Biochemist: The target is a winged helix-turn-helix transcriptional regulator: MSTDPLSLTLSALAHPARRSMLATLTTGELTVSELAAPFDMTGPAVTKHLKVLERAGLIERLRDAQRRPCRLRAKPLKDVFLLIRPYQKFWDESFDRLEEYLAEQADGSQPTEQNG

The starting binder is: MSEEERERRRRREERRREIIRDMKREFEEEIFEMLFEAGGENEEAVEEALSSFPEILAAYRAEAIRRVREMERQ

In silico complex, binder last:
Amino acid sequence: MSTDPLSLTLSALAHPARRSMLATLTTGELTVSELAAPFDMTGPAVTKHLKVLERAGLIERLRDAQRRPCRLRAKPLKDVFLLIRPYQKFWDESFDRLEEYLAEQADGSQPTEQNG
Amino acid sequence: MSEEERERRRRREERRREIIRDMKREFEEEIFEMLFEAGGENEEAVEEALSSFPEILAAYRAEAIRRVREMERQ
Repeated sequence: MSTDPLSLTLSALAHPARRSMLATLTTGELTVSELAAPFDMTGPAVTKHLKVLERAGLIERLRDAQRRPCRLRAKPLKDVFLLIRPYQKFWDESFDRLEEYLAEQADGSQPTEQNG
Repeated sequence: MSEEERERRRRREERRREIIRDMKREFEEEIFEMLFEAGGENEEAVEEALSSFPEILAAYRAEAIRRVREMERQ
């Protein structure tokens, strides 16, 4: 029960199909059948993925609706974003500085040729 | 500067930026793959994977530099 939420979220995000399912849910609530439609997988296979997402808190199943649709829960994604954001800002800036450095090298005052 | 020289400079700048974007994307893919794997273990493993960022970043920056310099040679 007390499994670390951040690790659960990262583990749930590891599979490309689960990431695609989450992206689809940004457009609205969908049933299992609707989520399965764009994938070449069985209903049980889709349900297995949805249980992984539900355990991580990334989706919820609406129990009172006849269709029982899935809805995106964004809080675990926010937690991952907050973890990663300072590192992402750091490496974005690092690559920006690299681009500036290499642009200056291309405009550099002394291209060097080897004379043997 | 002739129009031909201006166009060549523009194309080289575009290729340089493309190389750097590709290296950044490959770096990001590696970082997230490491985080996903560590998430299958525990929070301490996630923090340990994050501590690897500076070394991996340095390696990808060095490769980007190598590729740009090779492109600019010919």

All structures and binding outcomes here are computed predictions, not assay measurements.

What do Arg17His and Leu57Ile do to the binder?

Structural biologist: Arg17, on the first helix, touches the target's Glu99; Leu57, on the second, meets target Phe90, Trp91 and Phe95. Predicted affinity is essentially unchanged, so the starting binder remains our template. His17 hydrogen-bonds to Glu99, while Ile57 loses Phe95 but keeps the other aromatics, which apparently suffices.

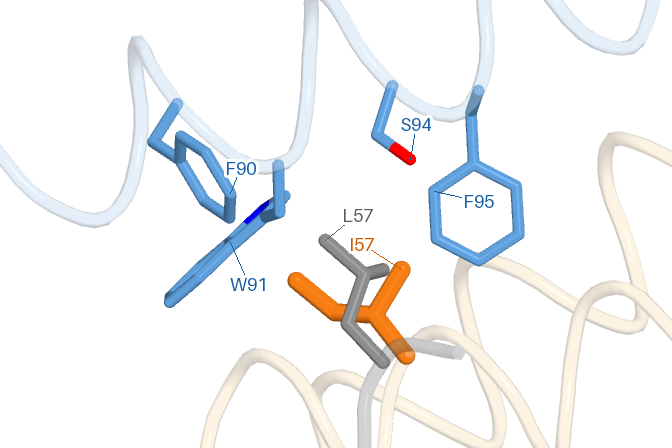
Leu57Ile beside target Phe90, Trp91, Ser94 and Phe95, with the old side chain gray, the new one orange and target residues blue. In every panel, a dashed line is a polar contact in that particular model; a bond that most other predictions lack is treated as absent in the text.

Biochemist: And Phe53Ile with Arg61Leu?

Structural biologist: On the second helix, Phe53 lies against target Tyr87 and Trp91, while Arg61 hydrogen-bonds to target Ser94 and touches Leu98. Predicted affinity increases, and this becomes the template. Ile53 keeps the same partners; Leu61 trades hydrogen bonding for contact with Ser94, Phe95 and Leu98. A smaller residue at 53, or removing arginine from a greasy patch, may help, but their effects cannot be separated.

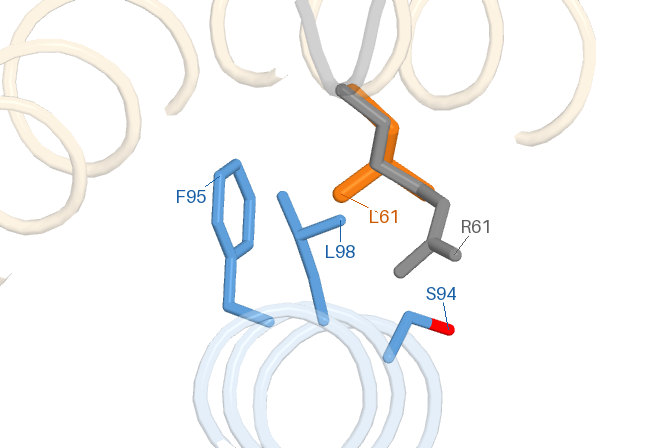
Arg61Leu with target Ser94, Phe95 and Leu98.

Biochemist: What about Leu61Ile and Glu72Asp?

Structural biologist: Leu61 covers target Ser94, Phe95 and Leu98, and Glu72 grazes target Ala106. Predicted affinity holds steady, leaving the template in place. Asp72 has no stable partner, but Ile61 retains Phe95 and Leu98, probably preserving similar packing.

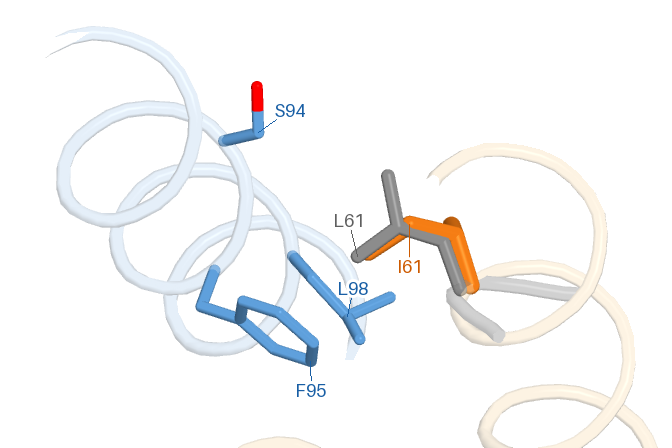
Leu61Ile with target Ser94, Phe95 and Leu98.

Biochemist: How does Ile20Ser with Ala64Leu fare?

Structural biologist: Ile20 rests on target Glu99, and Ala64 just reaches target Leu98. This design is predicted to bind about as tightly as the template. Ser20 hydrogen-bonds to Glu99, Leu64 meets Phe95 and Leu98, and binder Arg17 loses Glu99. The gains and losses may cancel.

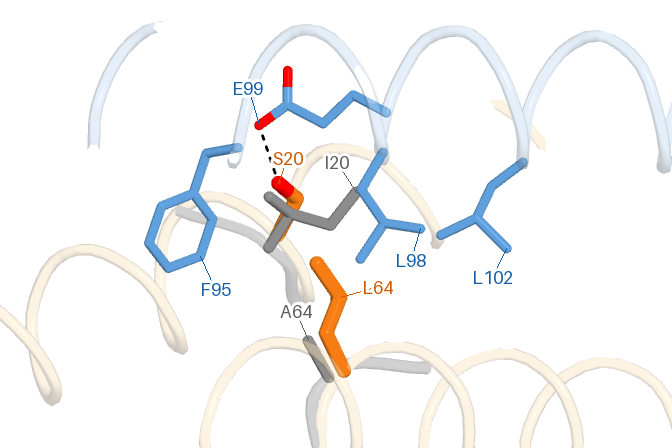
Ile20Ser and Ala64Leu near target Phe95, Leu98, Glu99 and Leu102.

Biochemist: Suppose Arg17His is paired with Phe36Leu?

Structural biologist: Arg17 touches target Glu99, while Phe36, late in the first helix, nestles among target Leu10, Leu13, Ala14 and Arg19. Predicted affinity decreases. His17 again hydrogen-bonds to Glu99, but Leu36 reaches only Leu13 and Ala14. Since His17 was tolerated earlier, losing the broad aromatic ring is the likelier cause.

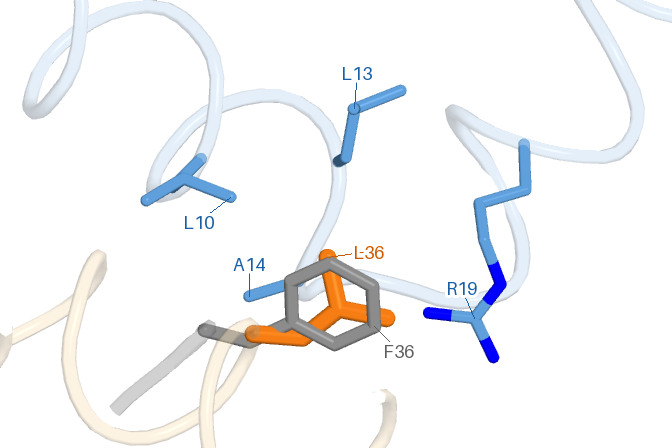
Phe36Leu with target Leu10, Leu13, Ala14 and Arg19.

Biochemist: What happens with Lys24Gln and Leu61Glu?

Structural biologist: Lys24 forms a salt bridge with target Asp92 and touches Phe95; Leu61 sits against target Ser94, Phe95 and Leu98. Predicted affinity is comparable, and the template stays. Gln24 hydrogen-bonds to Asp92 and Glu61 to Ser94, while they keep Phe95 and Leu98 respectively. Evidently position 61 need not be hydrophobic.

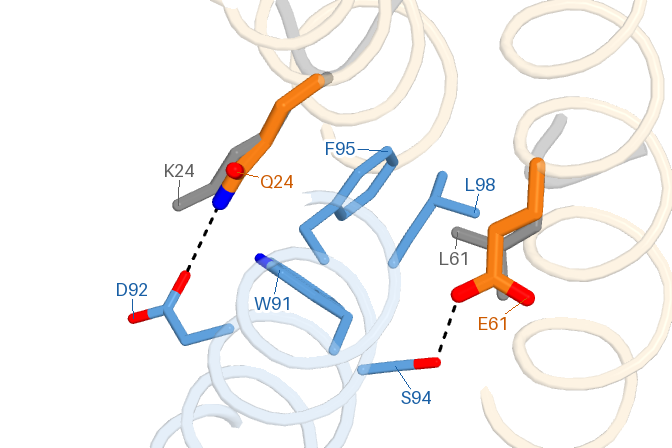
Lys24Gln and Leu61Glu near target Trp91, Asp92, Ser94, Phe95 and Leu98.

Biochemist: And Glu13Tyr with Glu41Arg?

Structural biologist: Both lie on the first helix, Glu13 near the like-charged target Asp107 and Glu41 skimming target Ser2. Predicted affinity hardly moves. Tyr13 finds no lasting partner, Arg41 still only skims Ser2, and binder Arg9 loses its salt bridge to Asp107. These margins seem to contribute little.

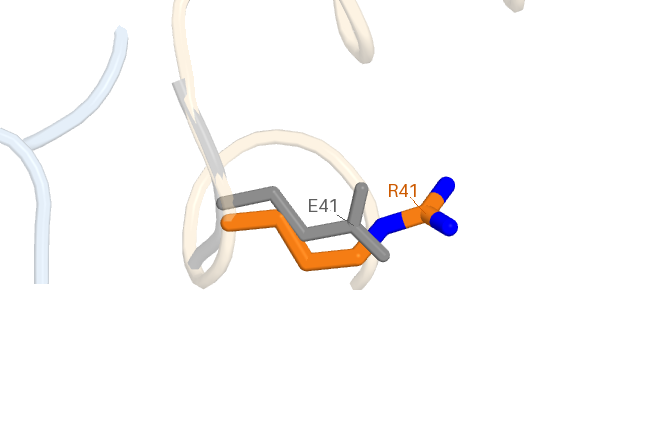
Glu41Arg, with no target residue close enough to draw.

Biochemist: What of Ile31Leu and Leu57Glu?

Structural biologist: Ile31 touches target Trp91, and Leu57 sits among target Phe90, Trp91 and Phe95. The design is expected to be a weaker binder. Leu31 keeps Trp91. Glu57 hydrogen-bonds to Ser94 but retains only Trp91 of the aromatics, and binder Phe32 loses Trp91. Placing a charge among these rings is probably costly.

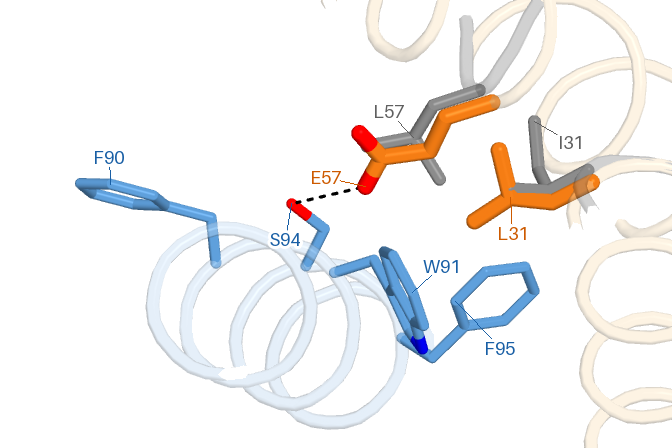
Leu57Glu and Ile31Leu near target Phe90, Trp91, Ser94 and Phe95.

Biochemist: How about Gly39Pro with Glu43Asp?

Structural biologist: Gly39, near the first helix's end, brushes target Ser7, Leu10 and Ser11. Glu43, early in the second, touches target Asp4 despite their like charges. Predicted affinity is lower. Pro39 contacts glycine's neighbors more fully, Asp43 hydrogen-bonds to Ser2, and binder Arg9 loses target Asp107. The contacts offer no clear explanation, though proline might strain the helix end.

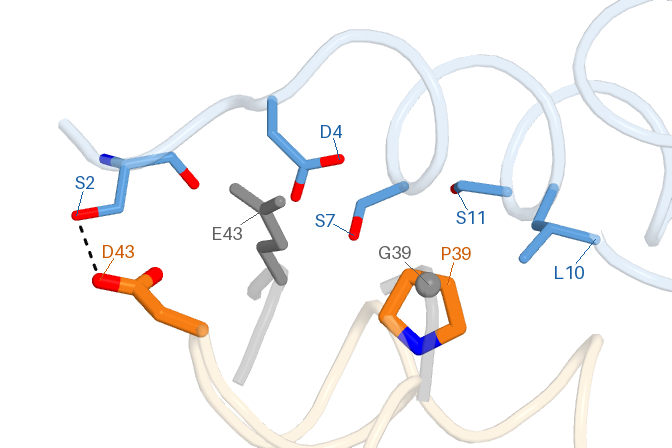
Gly39Pro and Glu43Asp near target Ser2, Asp4, Ser7, Leu10 and Ser11.

Biochemist: And Lys24Arg with Leu57Met?

Structural biologist: Lys24 pairs with target Asp92 and touches Phe95; Leu57 meets target Phe90, Trp91 and Phe95. There is no appreciable change in predicted affinity. Arg24 forms salt bridges to Asp92 and Asp96, without evident benefit. Met57 touches Phe90, Trp91 and Ser94, plausibly preserving the hydrophobic fit.

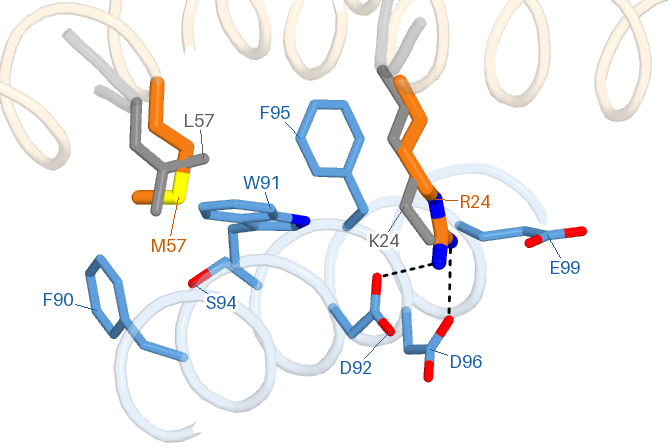
Leu57Met and Lys24Arg near target Phe90, Trp91, Asp92, Ser94, Phe95, Asp96 and Glu99.

Biochemist: What do Ile20His and Glu43Tyr do?

Structural biologist: Ile20 touches target Glu99, and Glu43 lies against target Asp4. Predicted affinity stays level. His20 hydrogen-bonds to the Phe95 backbone and contacts Phe95, Leu98 and Glu99. Tyr43 meets Asp4 and Leu6, with a backbone hydrogen bond to Ser7. Binder Arg17 and Lys24 lose some packing, perhaps offsetting these additions.

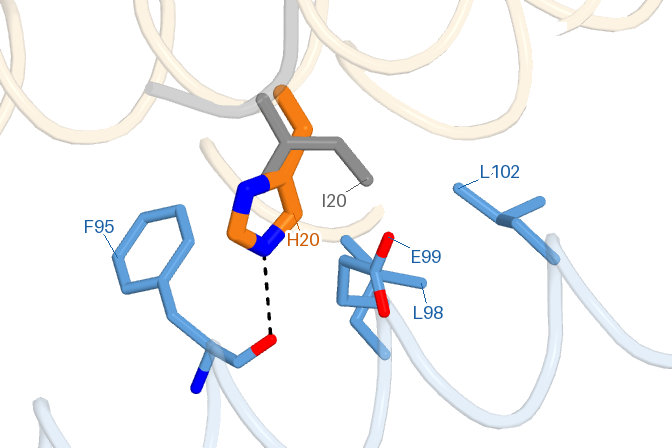
Ile20His with target Phe95, Leu98, Glu99 and Leu102.

Biochemist: What about Gly40Lys and Val46Ile?

Structural biologist: Gly40, near the turn between the helices, grazes target Ser11; Val46, on the second helix, touches target Leu10. This design is predicted to bind more tightly and becomes the template. Lys40 only brushes Ser11 and Ala14, whereas Ile46 reaches Leu6, Ser7 and Leu10. Isoleucine's extra carbon plausibly fills this patch better, though Lys40 could contribute too.

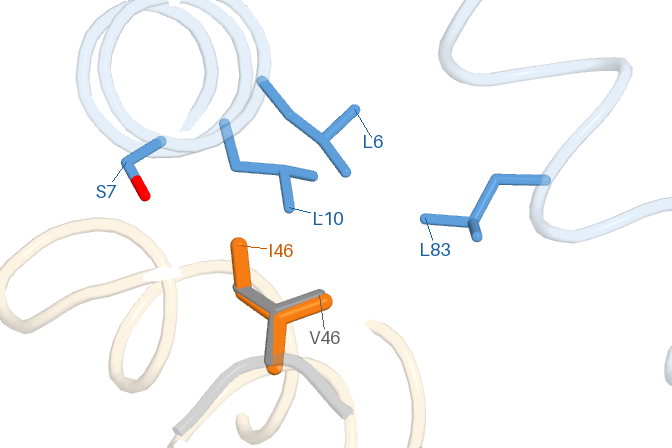
Val46Ile with target Leu6, Ser7, Leu10 and Leu83.

Biochemist: And Phe36Glu with Glu72Tyr?

Structural biologist: Phe36 fits among target Leu10, Leu13, Ala14 and Arg19, while Glu72 skims target Ala106. Predicted affinity decreases sharply. Tyr72 settles against Ala106. Glu36 keeps Ala14 and forms a salt bridge with Arg19, but abandons both leucines. As with Leu36, lost hydrophobic coverage is the likely problem, here compounded by a charge.

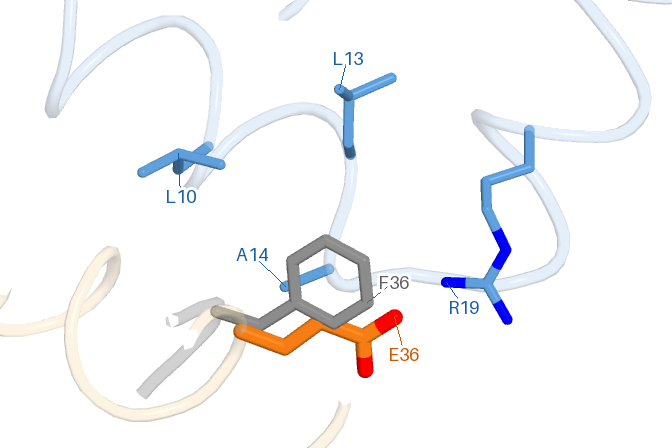
Phe36Glu with target Leu10, Leu13, Ala14 and Arg19.

Biochemist: How do Lys24Ile and Glu43Arg compare?

Structural biologist: Lys24 contacts target Asp92 and Phe95, and Glu43 adjoins target Asp4. Predicted affinity matches the template's. Ile24 keeps only Phe95, while Arg43 touches Asp4 and Leu6. Either losing the salt bridge balances relieving the repulsion, or neither charge matters much.

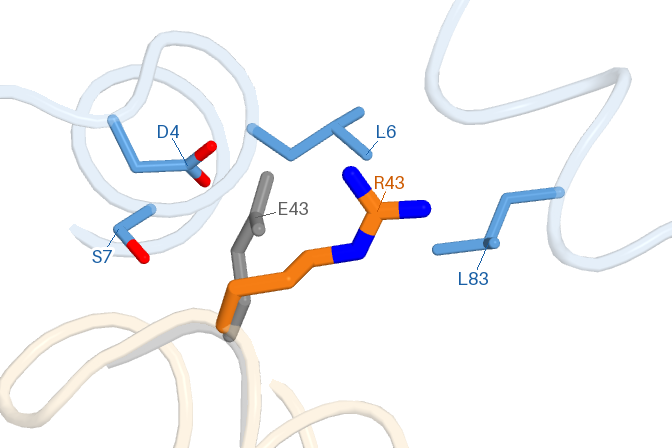
Glu43Arg with target Asp4, Leu6, Ser7 and Leu83.

Biochemist: What happens with Asn42Asp and Leu57His?

Structural biologist: Asn42, in the connecting loop, lightly touches target Ser2, Asp4 and Ser7; Leu57 lies against target Phe90, Trp91 and Phe95. The design is predicted to bind more weakly. Asp42 remains peripheral. His57 keeps Phe90 and Trp91 and hydrogen-bonds to Ser94, but binder Phe32 loses Trp91, and binder Leu61 loses Ser94 and Leu98. The polar ring may unsettle neighboring packing.

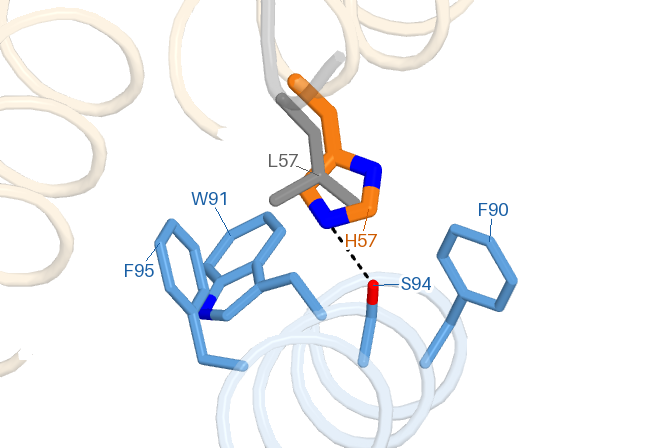
Leu57His with target Phe90, Trp91, Ser94 and Phe95.

Biochemist: And Glu28Gln with Leu57Ser?

Structural biologist: Glu28 hydrogen-bonds to target Trp91 near the like-charged Asp92, and Leu57 occupies the target's aromatic patch. Predicted affinity is lower. Gln28 touches Trp91 without the hydrogen bond. Ser57 reaches only Phe90, bonding to its backbone, and binder Ile31 and Phe32 lose Trp91. Serine seems too small and polar, though Gln28 may share responsibility.

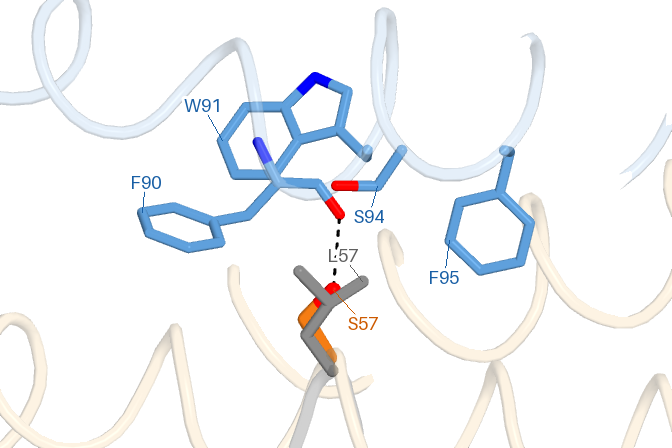
Leu57Ser with target Phe90, Trp91, Ser94 and Phe95.

Biochemist: What about Phe32Met and Leu61Trp?

Structural biologist: Phe32 spans target Ile84 and Trp91, while Leu61 covers target Ser94, Phe95 and Leu98. Predicted affinity is much the same. Met32 keeps only Ile84, so losing that Trp91 contact need not be costly. Trp61 hydrogen-bonds to Ser94 and touches Arg97 and Leu98, suggesting room for bulk.

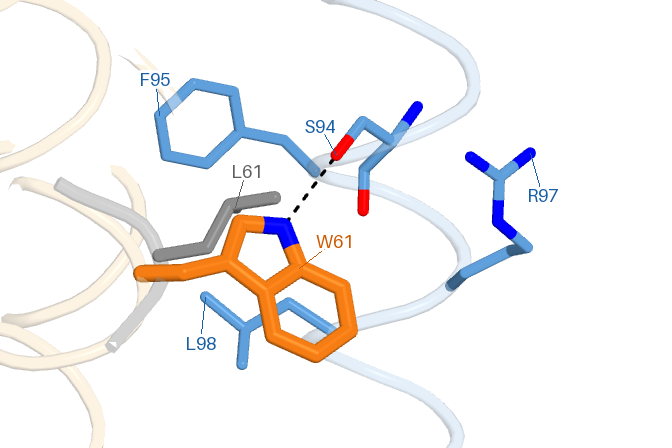
Leu61Trp with target Ser94, Phe95, Arg97 and Leu98.

Biochemist: And Arg12His with Glu41Arg?

Structural biologist: Arg12 has no stable target partner, and Glu41 grazes target Ser2. The design is expected to be an equivalent binder. His12 and Arg41 engage no further than their predecessors, presumably explaining the similarity, although binder Arg9 now touches target Gln110.

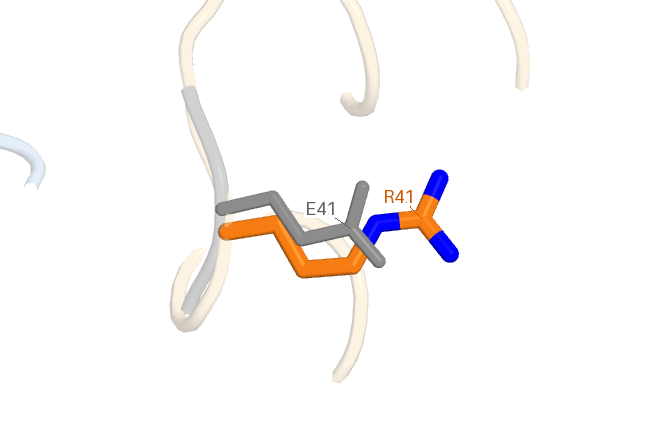
Glu41Arg, with no target residue near enough to show.

Biochemist: How does Arg9Tyr with Leu61Phe fare?

Structural biologist: Arg9 brushes target Gln110, and Leu61 meets target Ser94, Phe95 and Leu98. Predicted affinity is about equal, so the template stands. Tyr9 makes no lasting contact, and Phe61 keeps leucine's partners, so the larger ring apparently adds little.

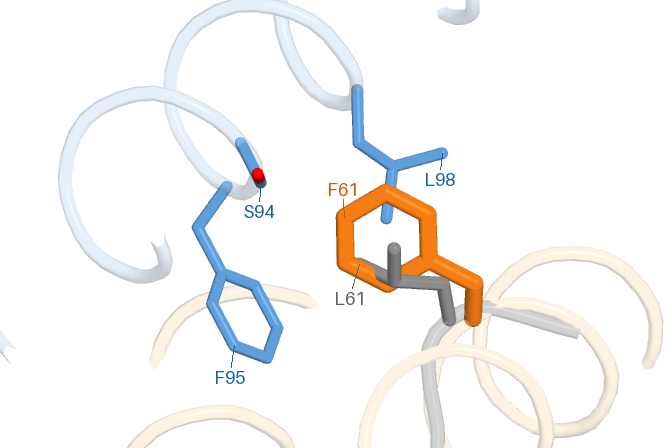
Leu61Phe with target Ser94, Phe95 and Leu98.

Biochemist: Which design comes out best overall?

Structural biologist: The template carrying Gly40Lys, Val46Ile, Phe53Ile and Arg61Leu, whose interface is confidently modelled and whose predicted affinity is higher than the starting binder's: MSEEERERRRRREERRREIIRDMKREFEEEIFEMLFEAGKENEEAIEEALSSIPEILAAYLAEAIRRVREMERQ

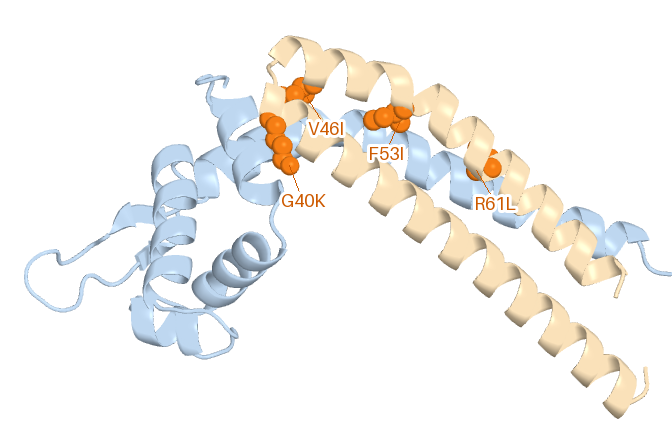
The whole final complex, with the target pale blue, the binder pale orange and side chains that differ from the start as orange spheres.

Biochemist: So what does this target want from a binder?

Structural biologist: The predictions favor hydrophobic coverage of two patches, though paired mutations make individual credit uncertain. Near the target's amino terminus, they favor binder Phe36 against Leu10, Leu13, Ala14 and Arg19, and Ile46 against Leu6, Ser7 and Leu10.

At the target's Tyr87, Phe90, Trp91 and Phe95, they favor Ile53 and a medium-sized hydrophobic residue at binder position 57: leucine, isoleucine or methionine. Binder Phe27, Ile31, Phe32, Leu35 and Leu50 extend that nonpolar face toward target Leu83 and Ile84. Binder position 61 accepts varied replacements for arginine, and positions 20 and 24 are also forgiving.

The predictions argue against leucine or glutamate at 36, polar residues at 57, and Pro39 combined with Asp43. Above all, they favor keeping the packing at 36 and 57 over trading it for a hydrogen bond or salt bridge.